Mutations in a 67-residue minibinder against the archaeal large ribosomal subunit protein eL18

The target is the large ribosomal subunit protein eL18 from Archaea.
Target sequence: MSKKNPRIRKLVKKLKQKSHQEGTKIWKDIAERLEKPRSNYSEVNISKINRHVKEGEDIIVPGKVLGSGRLEKPVNIAALDFSDTAITKIKQADGEHLSIEELIQKNPKGSGITIIG
Starting binder sequence: GEEEMEAALMALERQIYDYKKELRFDAENGLISEKEYREFDAFIRELEAIAEAMDREYIRLYLGPED

Structure prediction before any mutation:
Amino acid sequence: MSKKNPRIRKLVKKLKQKSHQEGTKIWKDIAERLEKPRSNYSEVNISKINRHVKEGEDIIVPGKVLGSGRLEKPVNIAALDFSDTAITKIKQADGEHLSIEELIQKNPKGSGITIIG
Amino acid sequence: GEEEMEAALMALERQIYDYKKELRFDAENGLISEKEYREFDAFIRELEAIAEAMDREYIRLYLGPED
């Protein structure tokens, strides 16, 4: 299998290490999703996020966030990547977009994080 | 219906994302002239306008106005 994305390989290793260090499942769960072929990664639009989240919540999408639809709440969203439209709409809703690496630094234990996707 | 329109819009967004990634890669690696960059960028902007129009219609038809 091609490993043409060394960032993903490094991220998977970091997630597994963090899960072990903190004794929590969430980072291992994300790592296992990201070990699957890329065709299986999540693609989630902002309307799906809007339907499933509470204001101010930390969200992780194991994949890509797309910008179709509407986001009406300030949420903090981590993902592998974002479309430009998604970034704009998240900012317009007073939320924040993050890399998964940044979310790990912000919330090492993974407390209160909702996985979407 | 709603599911079909959402799927079509997300497929277009995926294509735009992939084109932007390709353009960025080509520019960073010196694989594209300035003229070619501007032409490809202009094409991507046209697709973005189409996606934006579809997104507005999707919101109008299925999500309702925001007050």
């Amino acid at each position: 299998m091609s490993k043409k994305n060394p960032r993903i390989r490094k991220l998977v290793k970091k997630l597994k290490q963090k899960s072990h260090q903190e004794g929590t499942k969430i980072w291992k769960d994300i790592a296992e999703r990201l070990e699957k072929p890329r065709s299986n990664y999540s693609e989630v639009n902002i309307s799906k996020i809007n339907r499933h989240v509470k204001e101010g919540e930390d969200i992780i999408v194991p994949g890509k966030v797309l910008g179709s639809g509407r986001l009406e709440k300030p949420v903090n969203i981590a993902a592998l990547d974002f479309s430009d439209t998604a970034i704009t709409k998240i900012k317009q809703a007073d939320g924040e977009h993050l890399s998964i690496e940044e979310l790990i630094q912000k919330n090492p234990k993974g407390s209160g994080i909702t996985i979407i996707g | 219906g709603e599911e079909e329109m959402e799927a079509a819009l997300m497929a277009l967004e995926r294509q735009i994302y992939d084109y932007k990634k390709e353009l960025r890669f080509d520019a960073e690696n010196g694989l594209i002239s300035e003229k070619e960059y501007r032409e490809f960028d202009a094409f991507i902007r046209e697709l973005e306008a189409i996606a934006e129009a579809m997104d507005r219609e999707y919101i109008r038809l299925y999500l309702g106005p925001e007050d």
Nothing here was tested at the bench; the structures and every effect on binding are a model's predictions.

It is the E13V variant whose binding to the target is assessed first, and that binding was predicted to be far weaker than that of the running best, here the starting design. E13 sits on helix 1 of the binder. It packed against target residues L66, G67 and S68, and its side chain hydrogen-bonded to S68 and to the backbone of G67 and S68. For V13 the model offered no placement it could trust, so the new contacts are unknown. Valine's side chain cannot form hydrogen bonds, which probably cost the binder this polar anchor. The starting design was kept.

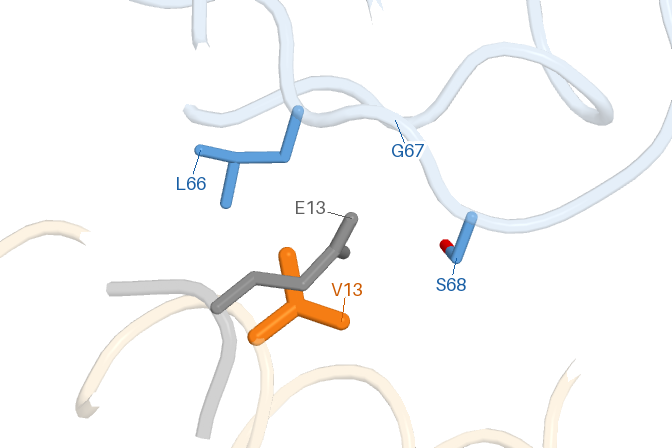
E13V, with the old side chain in gray, the new one in orange and target residues L66, G67 and S68 in blue. The close-ups each come from a single predicted structure, whose polar contacts are dashed; the text follows the consensus of the predictions, so the two can differ.

With I59L, on helix 2 of the binder, binding was predicted to weaken greatly. I59 packed on the target's G69. Leucine is just as nonpolar and much the same size, yet the interface with L59 could not be modelled reliably. Nothing in the contacts explains so large a drop from so mild a change. The starting design remained the running best.

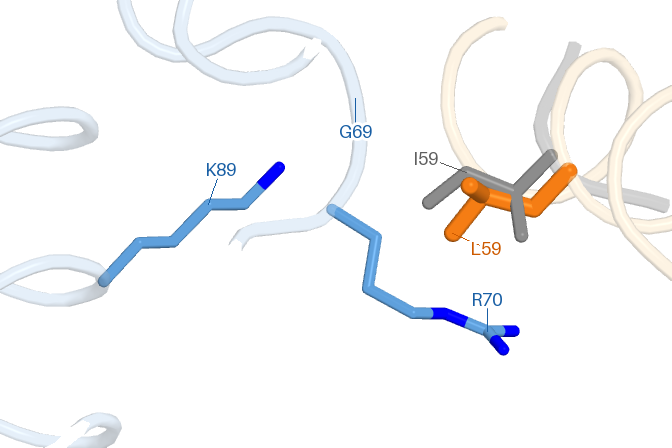
I59L, shown with target residues G69, R70 and K89.

The next mutant paired M10N on helix 1 with I59M on helix 2. Of the two, the running best and this variant, the better predicted binder of the target was the running best, by a plain margin. M10 had packed on target residues E43, V44, N45 and L66. N10 kept N45 and L66 and hydrogen-bonded to N45 and S68, but lost E43 and V44. M59 still packed on G69 and also reached R70. Elsewhere, E13 lost its packing on S68 and its side-chain hydrogen bond to that residue. The lost contacts may outweigh the new ones, but the pair does not show which mutation was responsible. Neither was carried forward.

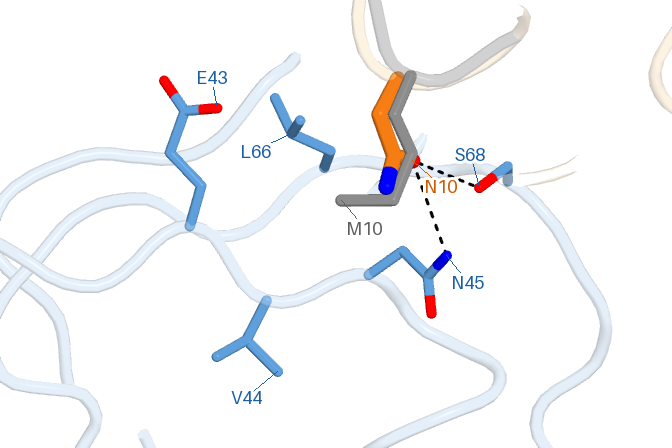
M10N from the M10N, I59M mutant, shown with target residues E43, V44, N45, L66 and S68.

Introduced together into this binder, Y17M on helix 1 and I59M on helix 2 were predicted to be an improvement for binding, and a plain one. Y17 had packed on the target's K64 and D81 and hydrogen-bonded to D81. M17 gave up that bond and the K64 contact, and packed on D81 and S83. M59 again touched both G69 and R70, where I59 had touched only G69. The binder's E13 gained packing and a hydrogen bond at S83, while losing its packing on S68 and its bond to that residue's backbone. M10 lost V44, and K21 came near the like-charged K64. Methionine's flexible, nonpolar side chain may suit both places, though the two effects were not separated. This mutant became the running best.

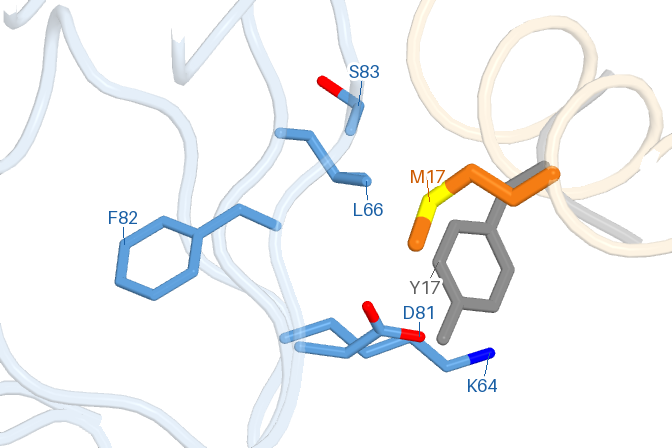
Y17M from the Y17M, I59M mutant, shown with target residues K64, L66, D81, F82 and S83.

Re: M10N with Y58L on this binder, the mutant was predicted to bind the target far more loosely. In the running best, M10 on helix 1 packed on E43, N45 and L66 of the target, and Y58 on helix 2 packed on G69. With both replaced, neither new side chain could be placed with confidence. Leucine is nonpolar but lacks tyrosine's aromatic ring, and losing that ring beside G69 may have contributed. The data at hand cannot divide the blame between the two mutations. The running best was unchanged.

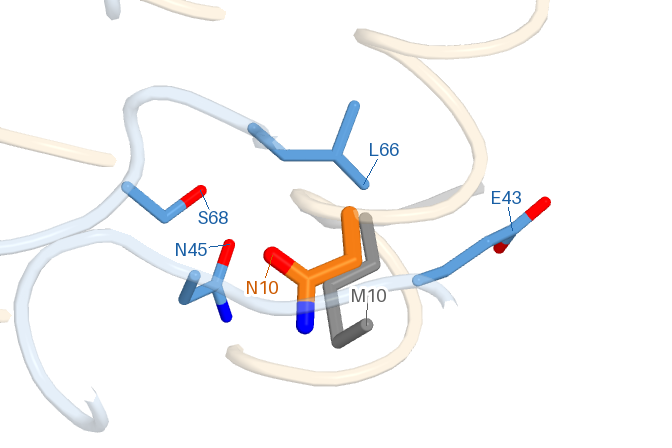
M10N from the M10N, Y58L mutant, laid onto the earlier design's pose, with target residues E43, N45, L66 and S68.

Given R14K and K20R, both on helix 1, the model would expect binding that is greatly diminished. R14 had packed on the target's E43 and formed a salt bridge with it, and K20 had formed one with D84. Both mutations preserve the positive charge, but the binder was modelled in a different pose. There K14 made only slight contact with H52, and R20 had no lasting partner on the target. Charge alone therefore seems insufficient to hold the original arrangement, although the contacts do not say which substitution disturbed it. The mutant was set aside.

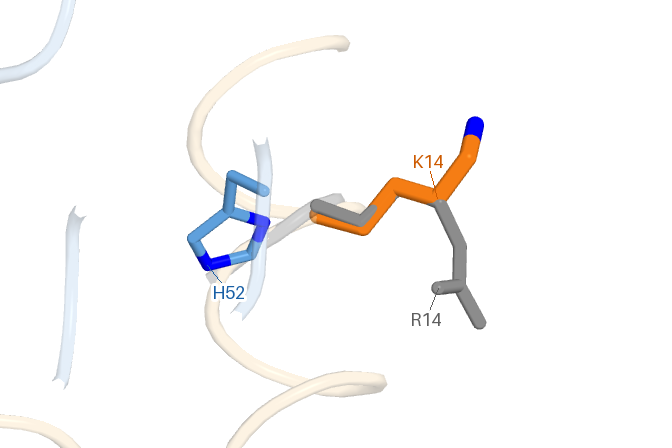
R14K from the R14K, K20R mutant, with the old binder laid onto the new pose and target residue H52 drawn.

It is the variant with E6D and R14L, both on helix 1, whose binding to the target is assessed here, and that binding was predicted to be far weaker than that of the running best. E6 had hydrogen-bonded to the target's N45, while R14 had packed on E43 and paired with its negative charge. The model settled on no dependable position for D6 or L14. Leucine carries no charge, so the salt bridge to E43 could not survive, which is a likely part of the loss. E6D may also have contributed. The running best stayed in place.

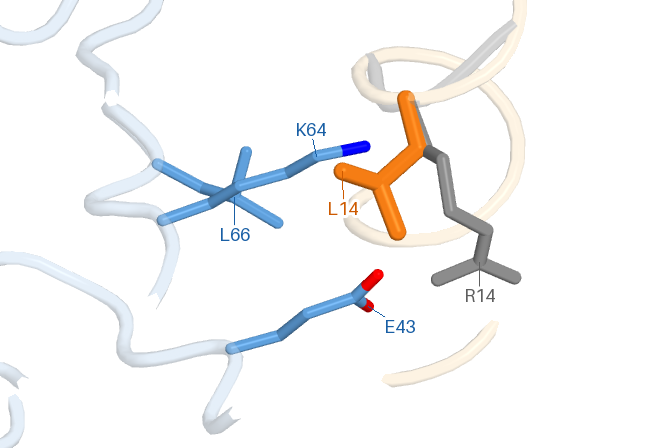
R14L from the E6D, R14L mutant, laid onto the earlier design's pose, with target residues E43, K64 and L66.

With E13D on helix 1, binding was predicted to improve plainly. E13 had packed on L66, G67 and S83 of the target, and its side chain had hydrogen-bonded to S68, S83 and the backbone of G67. The shorter D13 kept its packing on L66 and its bonds to S83 and the G67 backbone, but lost the bond to S68. M10 also gave up its packing on E43. Fewer contacts do not account for a gain. What can be said is that aspartate retains the acidic group that valine had removed at this position. E13D was carried forward.

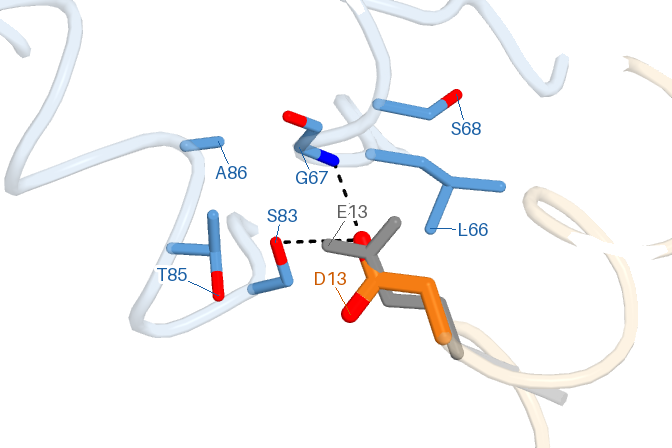
E13D, shown with target residues L66, G67, S68, S83, T85 and A86.

The next mutant carried M10L and R14Y, both on helix 1. Of the two, the running best and this variant, the better predicted binder of the target was the running best, by a wide margin. M10 had packed on N45 and L66; L10 packed on E43 and L66 instead. R14 had both packed on E43 and formed a salt bridge with it. Y14 packed on E43 and K64, but a neutral side chain cannot replace that salt bridge, a plausible source of some of the loss. The binder also lost E6's hydrogen bond to N45, D13's to S83, and D18's salt bridge with K64. The two mutations were not tested apart, and neither was kept.

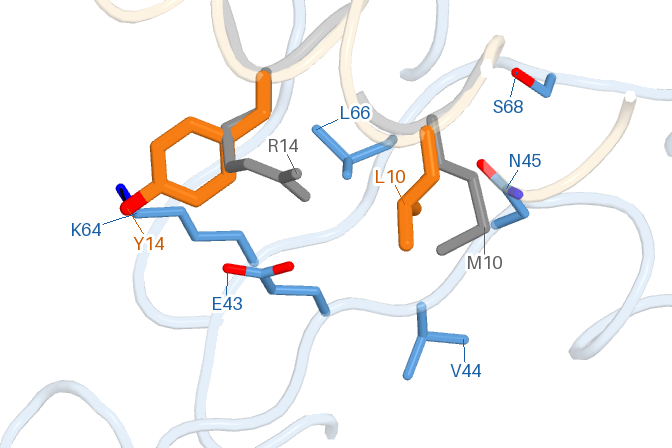
M10L and R14Y, shown with target residues E43, V44, N45, K64, L66 and S68.

Introduced together into this binder, Y58M on helix 2 and G64L in the loop after it were predicted to be a large setback for binding. Y58 had packed on the target's G69, and the backbone of G64 had hydrogen-bonded to R70. Neither M58 nor L64 came out in a position the model could vouch for. Like leucine before it, methionine lacks an aromatic ring at position 58, which may matter, but the bulkier residue in place of G64 could equally be at fault. The running best was retained.

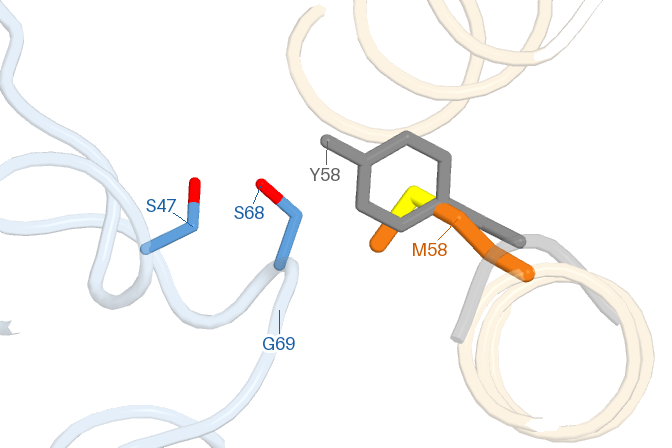
Y58M from the Y58M, G64L mutant, shown with target residues S47, S68 and G69.

Re: L63E on this binder, the mutant was predicted to bind the target far more loosely. L63 lies near the end of helix 2, where it packed on G69 and R70 of the target and its backbone hydrogen-bonded to R70. E63 kept that backbone bond, and its side chain added hydrogen bonds to S47 and to the backbone of R70. The packing on G69 and R70 disappeared. Because this mutation was made alone, the drop belongs to it, and the likely reason is that a charged side chain replaced a nonpolar one in a packing role. The mutation was not kept.

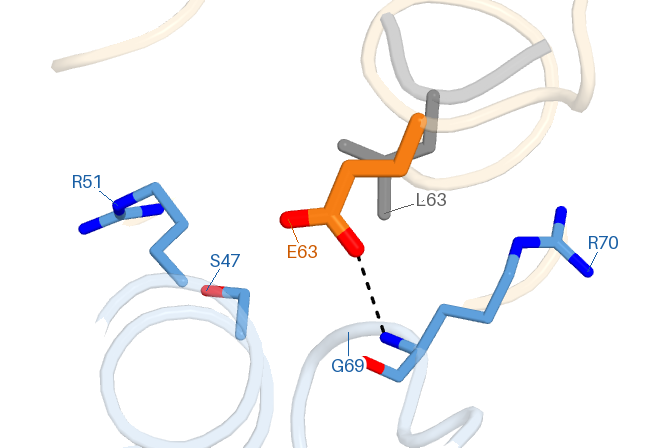
L63E, shown with target residues S47, R51, G69 and R70.

Given M10N alone on helix 1, the model would expect binding that is essentially unaltered. M10 had packed on the target's N45 and L66. N10 still packed on both and added hydrogen bonds to N45 and S68. The new polar contacts may roughly offset the loss of a larger nonpolar side chain. With no predicted advantage, the mutant did not replace the running best, which still carried M10.

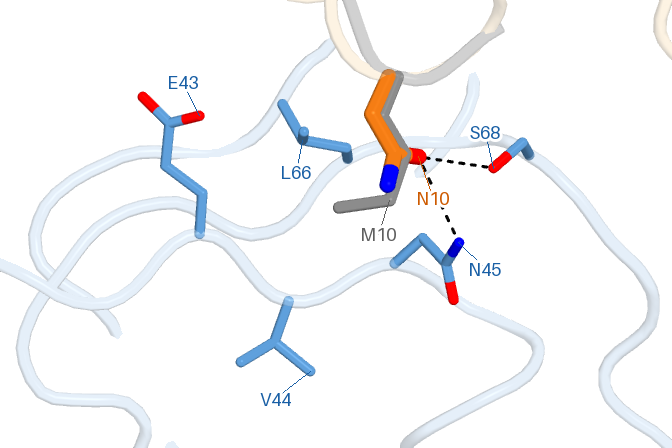
M10N, shown with target residues E43, V44, N45, L66 and S68.

It is the variant with M10N on helix 1 and A51F on helix 2 whose binding to the target is assessed here, and that binding was predicted to be plainly stronger than that of the running best. N10 again hydrogen-bonded to N45 and S68 and packed on L66, though no longer on N45. A51 had no lasting contact with the target, whereas F51 packed on G67, S68 and T85. Since M10N alone had made almost no difference in this same background, the large aromatic side chain at position 51 probably supplies most of the gain. Both mutations entered the running best.

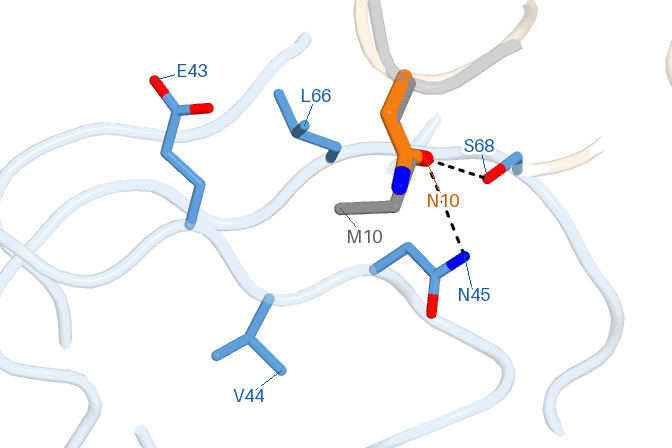
M10N from the M10N, A51F mutant, shown with target residues E43, V44, N45, L66 and S68.

With E6A on helix 1 and F51A on helix 2, binding was predicted to weaken greatly. A6 lost the hydrogen bond to the target's N45, and A51 lost the packing on G67, S68 and T85. D13 gained packing on L66 and D55 on S68, without making up the difference. Alanine is too small and nonpolar to restore either lost contact, so both mutations may contribute, though their shares are unknown. The running best kept E6 and F51.

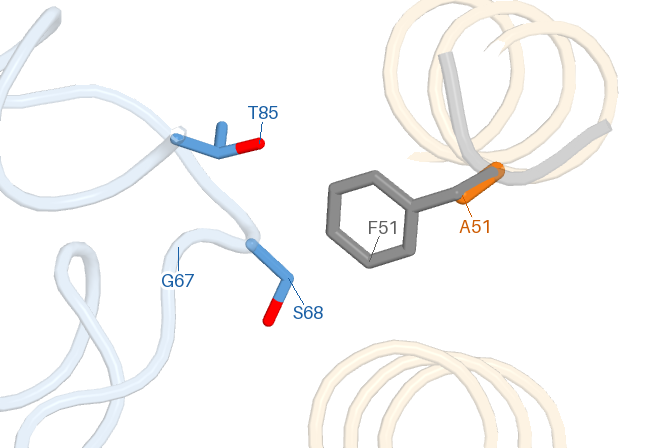
F51A from the E6A, F51A mutant, shown with target residues G67, S68 and T85.

The next mutant combined D55P and L63I, both on helix 2. Of the two, the running best and this variant, the better predicted binder of the target was the running best, by a large margin. D55 had formed a salt bridge with the target's K89, and its side chain had hydrogen-bonded to the backbone of G69. L63 had packed on G69 and R70, with its backbone bonded to R70. No trustworthy arrangement emerged for P55 or I63. Proline has no charge to pair with K89 and tends to disrupt helices, so D55P is a plausible cause, but L63I was never tested separately. Neither was adopted.

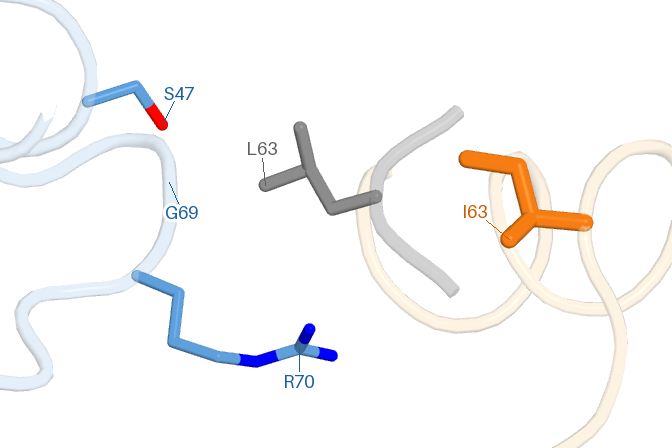
L63I from the D55P, L63I mutant, laid onto the earlier design's pose, with target residues S47, G69 and R70.

Introduced together into this binder, M17P and D18Y, neighbors on helix 1, were predicted to be a large setback for binding. M17 had packed on D81, F82 and S83 of the target; P17 made only faint contact with K64. D18 had itself touched K64 only lightly, and Y18 found no lasting partner. D13 gained packing on L66, but K21 lost its salt bridge with D81. The like-charge approaches of K21 to K64 and E48 to D84 also vanished, which evidently did not compensate. Proline's poor fit within a helix is a likely contributor, with the effect of D18Y unresolved. The running best stood.

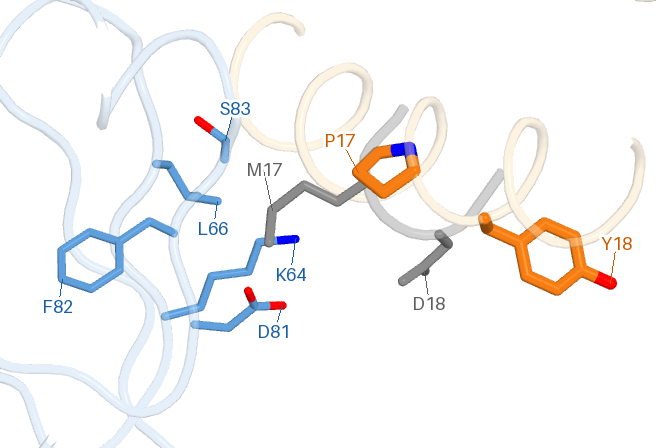
M17P and D18Y, shown with target residues K64, L66, D81, F82 and S83.

Re: E6D on helix 1 with P65Q in the loop after helix 2, the mutant was predicted to bind the target far more loosely. D6 still hydrogen-bonded to the target's N45, as E6 had. P65 had made only minor contact with R70, and Q65 made none that lasted. Elsewhere, Y58 lost its packing on G69, and K21 no longer lay near the like-charged K64. The loss at Y58 may matter, but these changes do not clearly explain so large a drop. The running best was not replaced.

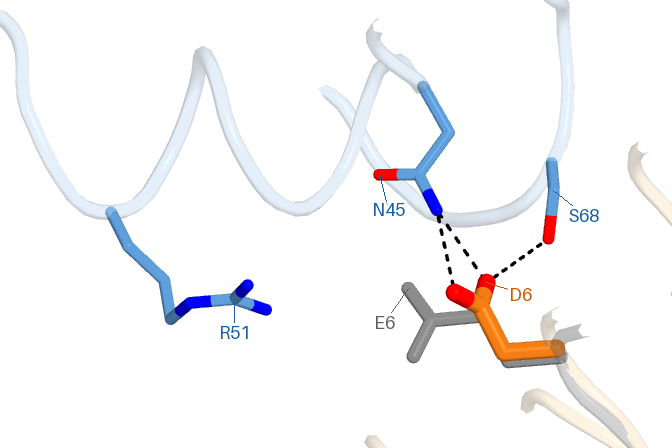
E6D from the E6D, P65Q mutant, shown with target residues N45, R51 and S68.

The overall best was therefore the mutant carrying M10N, E13D, Y17M, A51F and I59M, predicted to bind far better than the starting design, with a confidently modelled interface.
Final binder sequence: GEEEMEAALNALDRQIMDYKKELRFDAENGLISEKEYREFDAFIRELEAIFEAMDREYMRLYLGPED

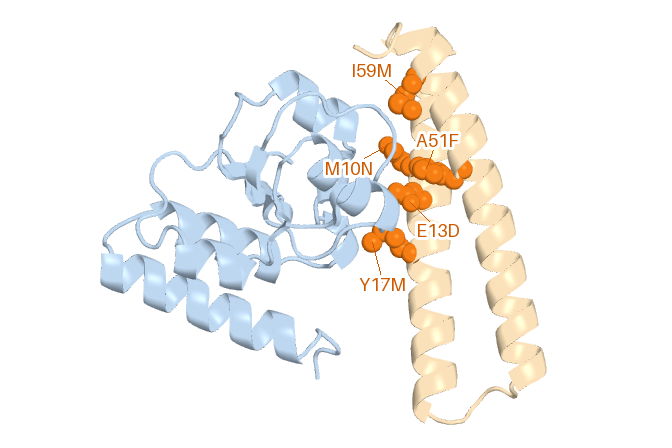
The whole final complex, with the target in pale blue, the binder in pale orange and the side chains that differ from the start as orange spheres.

Taken together, the predictions favor a binder that lays two helices against this target and matches side chains to a mixed surface. On helix 1, position 13 calls for an acid facing G67 and S83: aspartate was preferred to glutamate, and valine fared badly. Position 14 favors arginine, which pairs with E43; lysine, leucine and tyrosine all accompanied large losses, though always beside another mutation. Glutamate at position 6, bonded to N45, was likewise never replaced without a large loss, but never alone. Position 10 tolerates methionine or asparagine. Methionine at 17 packs along D81, F82 and S83, and lysine at 20 pairs with D84.

On helix 2, a large aromatic side chain at position 51 is favored over G67, S68 and T85. The tyrosine at 58 and the aspartate at 55, which pairs with K89, are best left alone, although the evidence comes from paired mutations. Around G69 and R70, leucine at 63 is favored over glutamate. Methionine at 59 belongs to the best design, but its own share is unproven, and the poor result for leucine there remains unexplained. The predictions advise against removing the charges that pair with E43 or K89, placing a charged side chain where L63 packs, or putting proline within either helix, with the proline evidence again resting on pairs.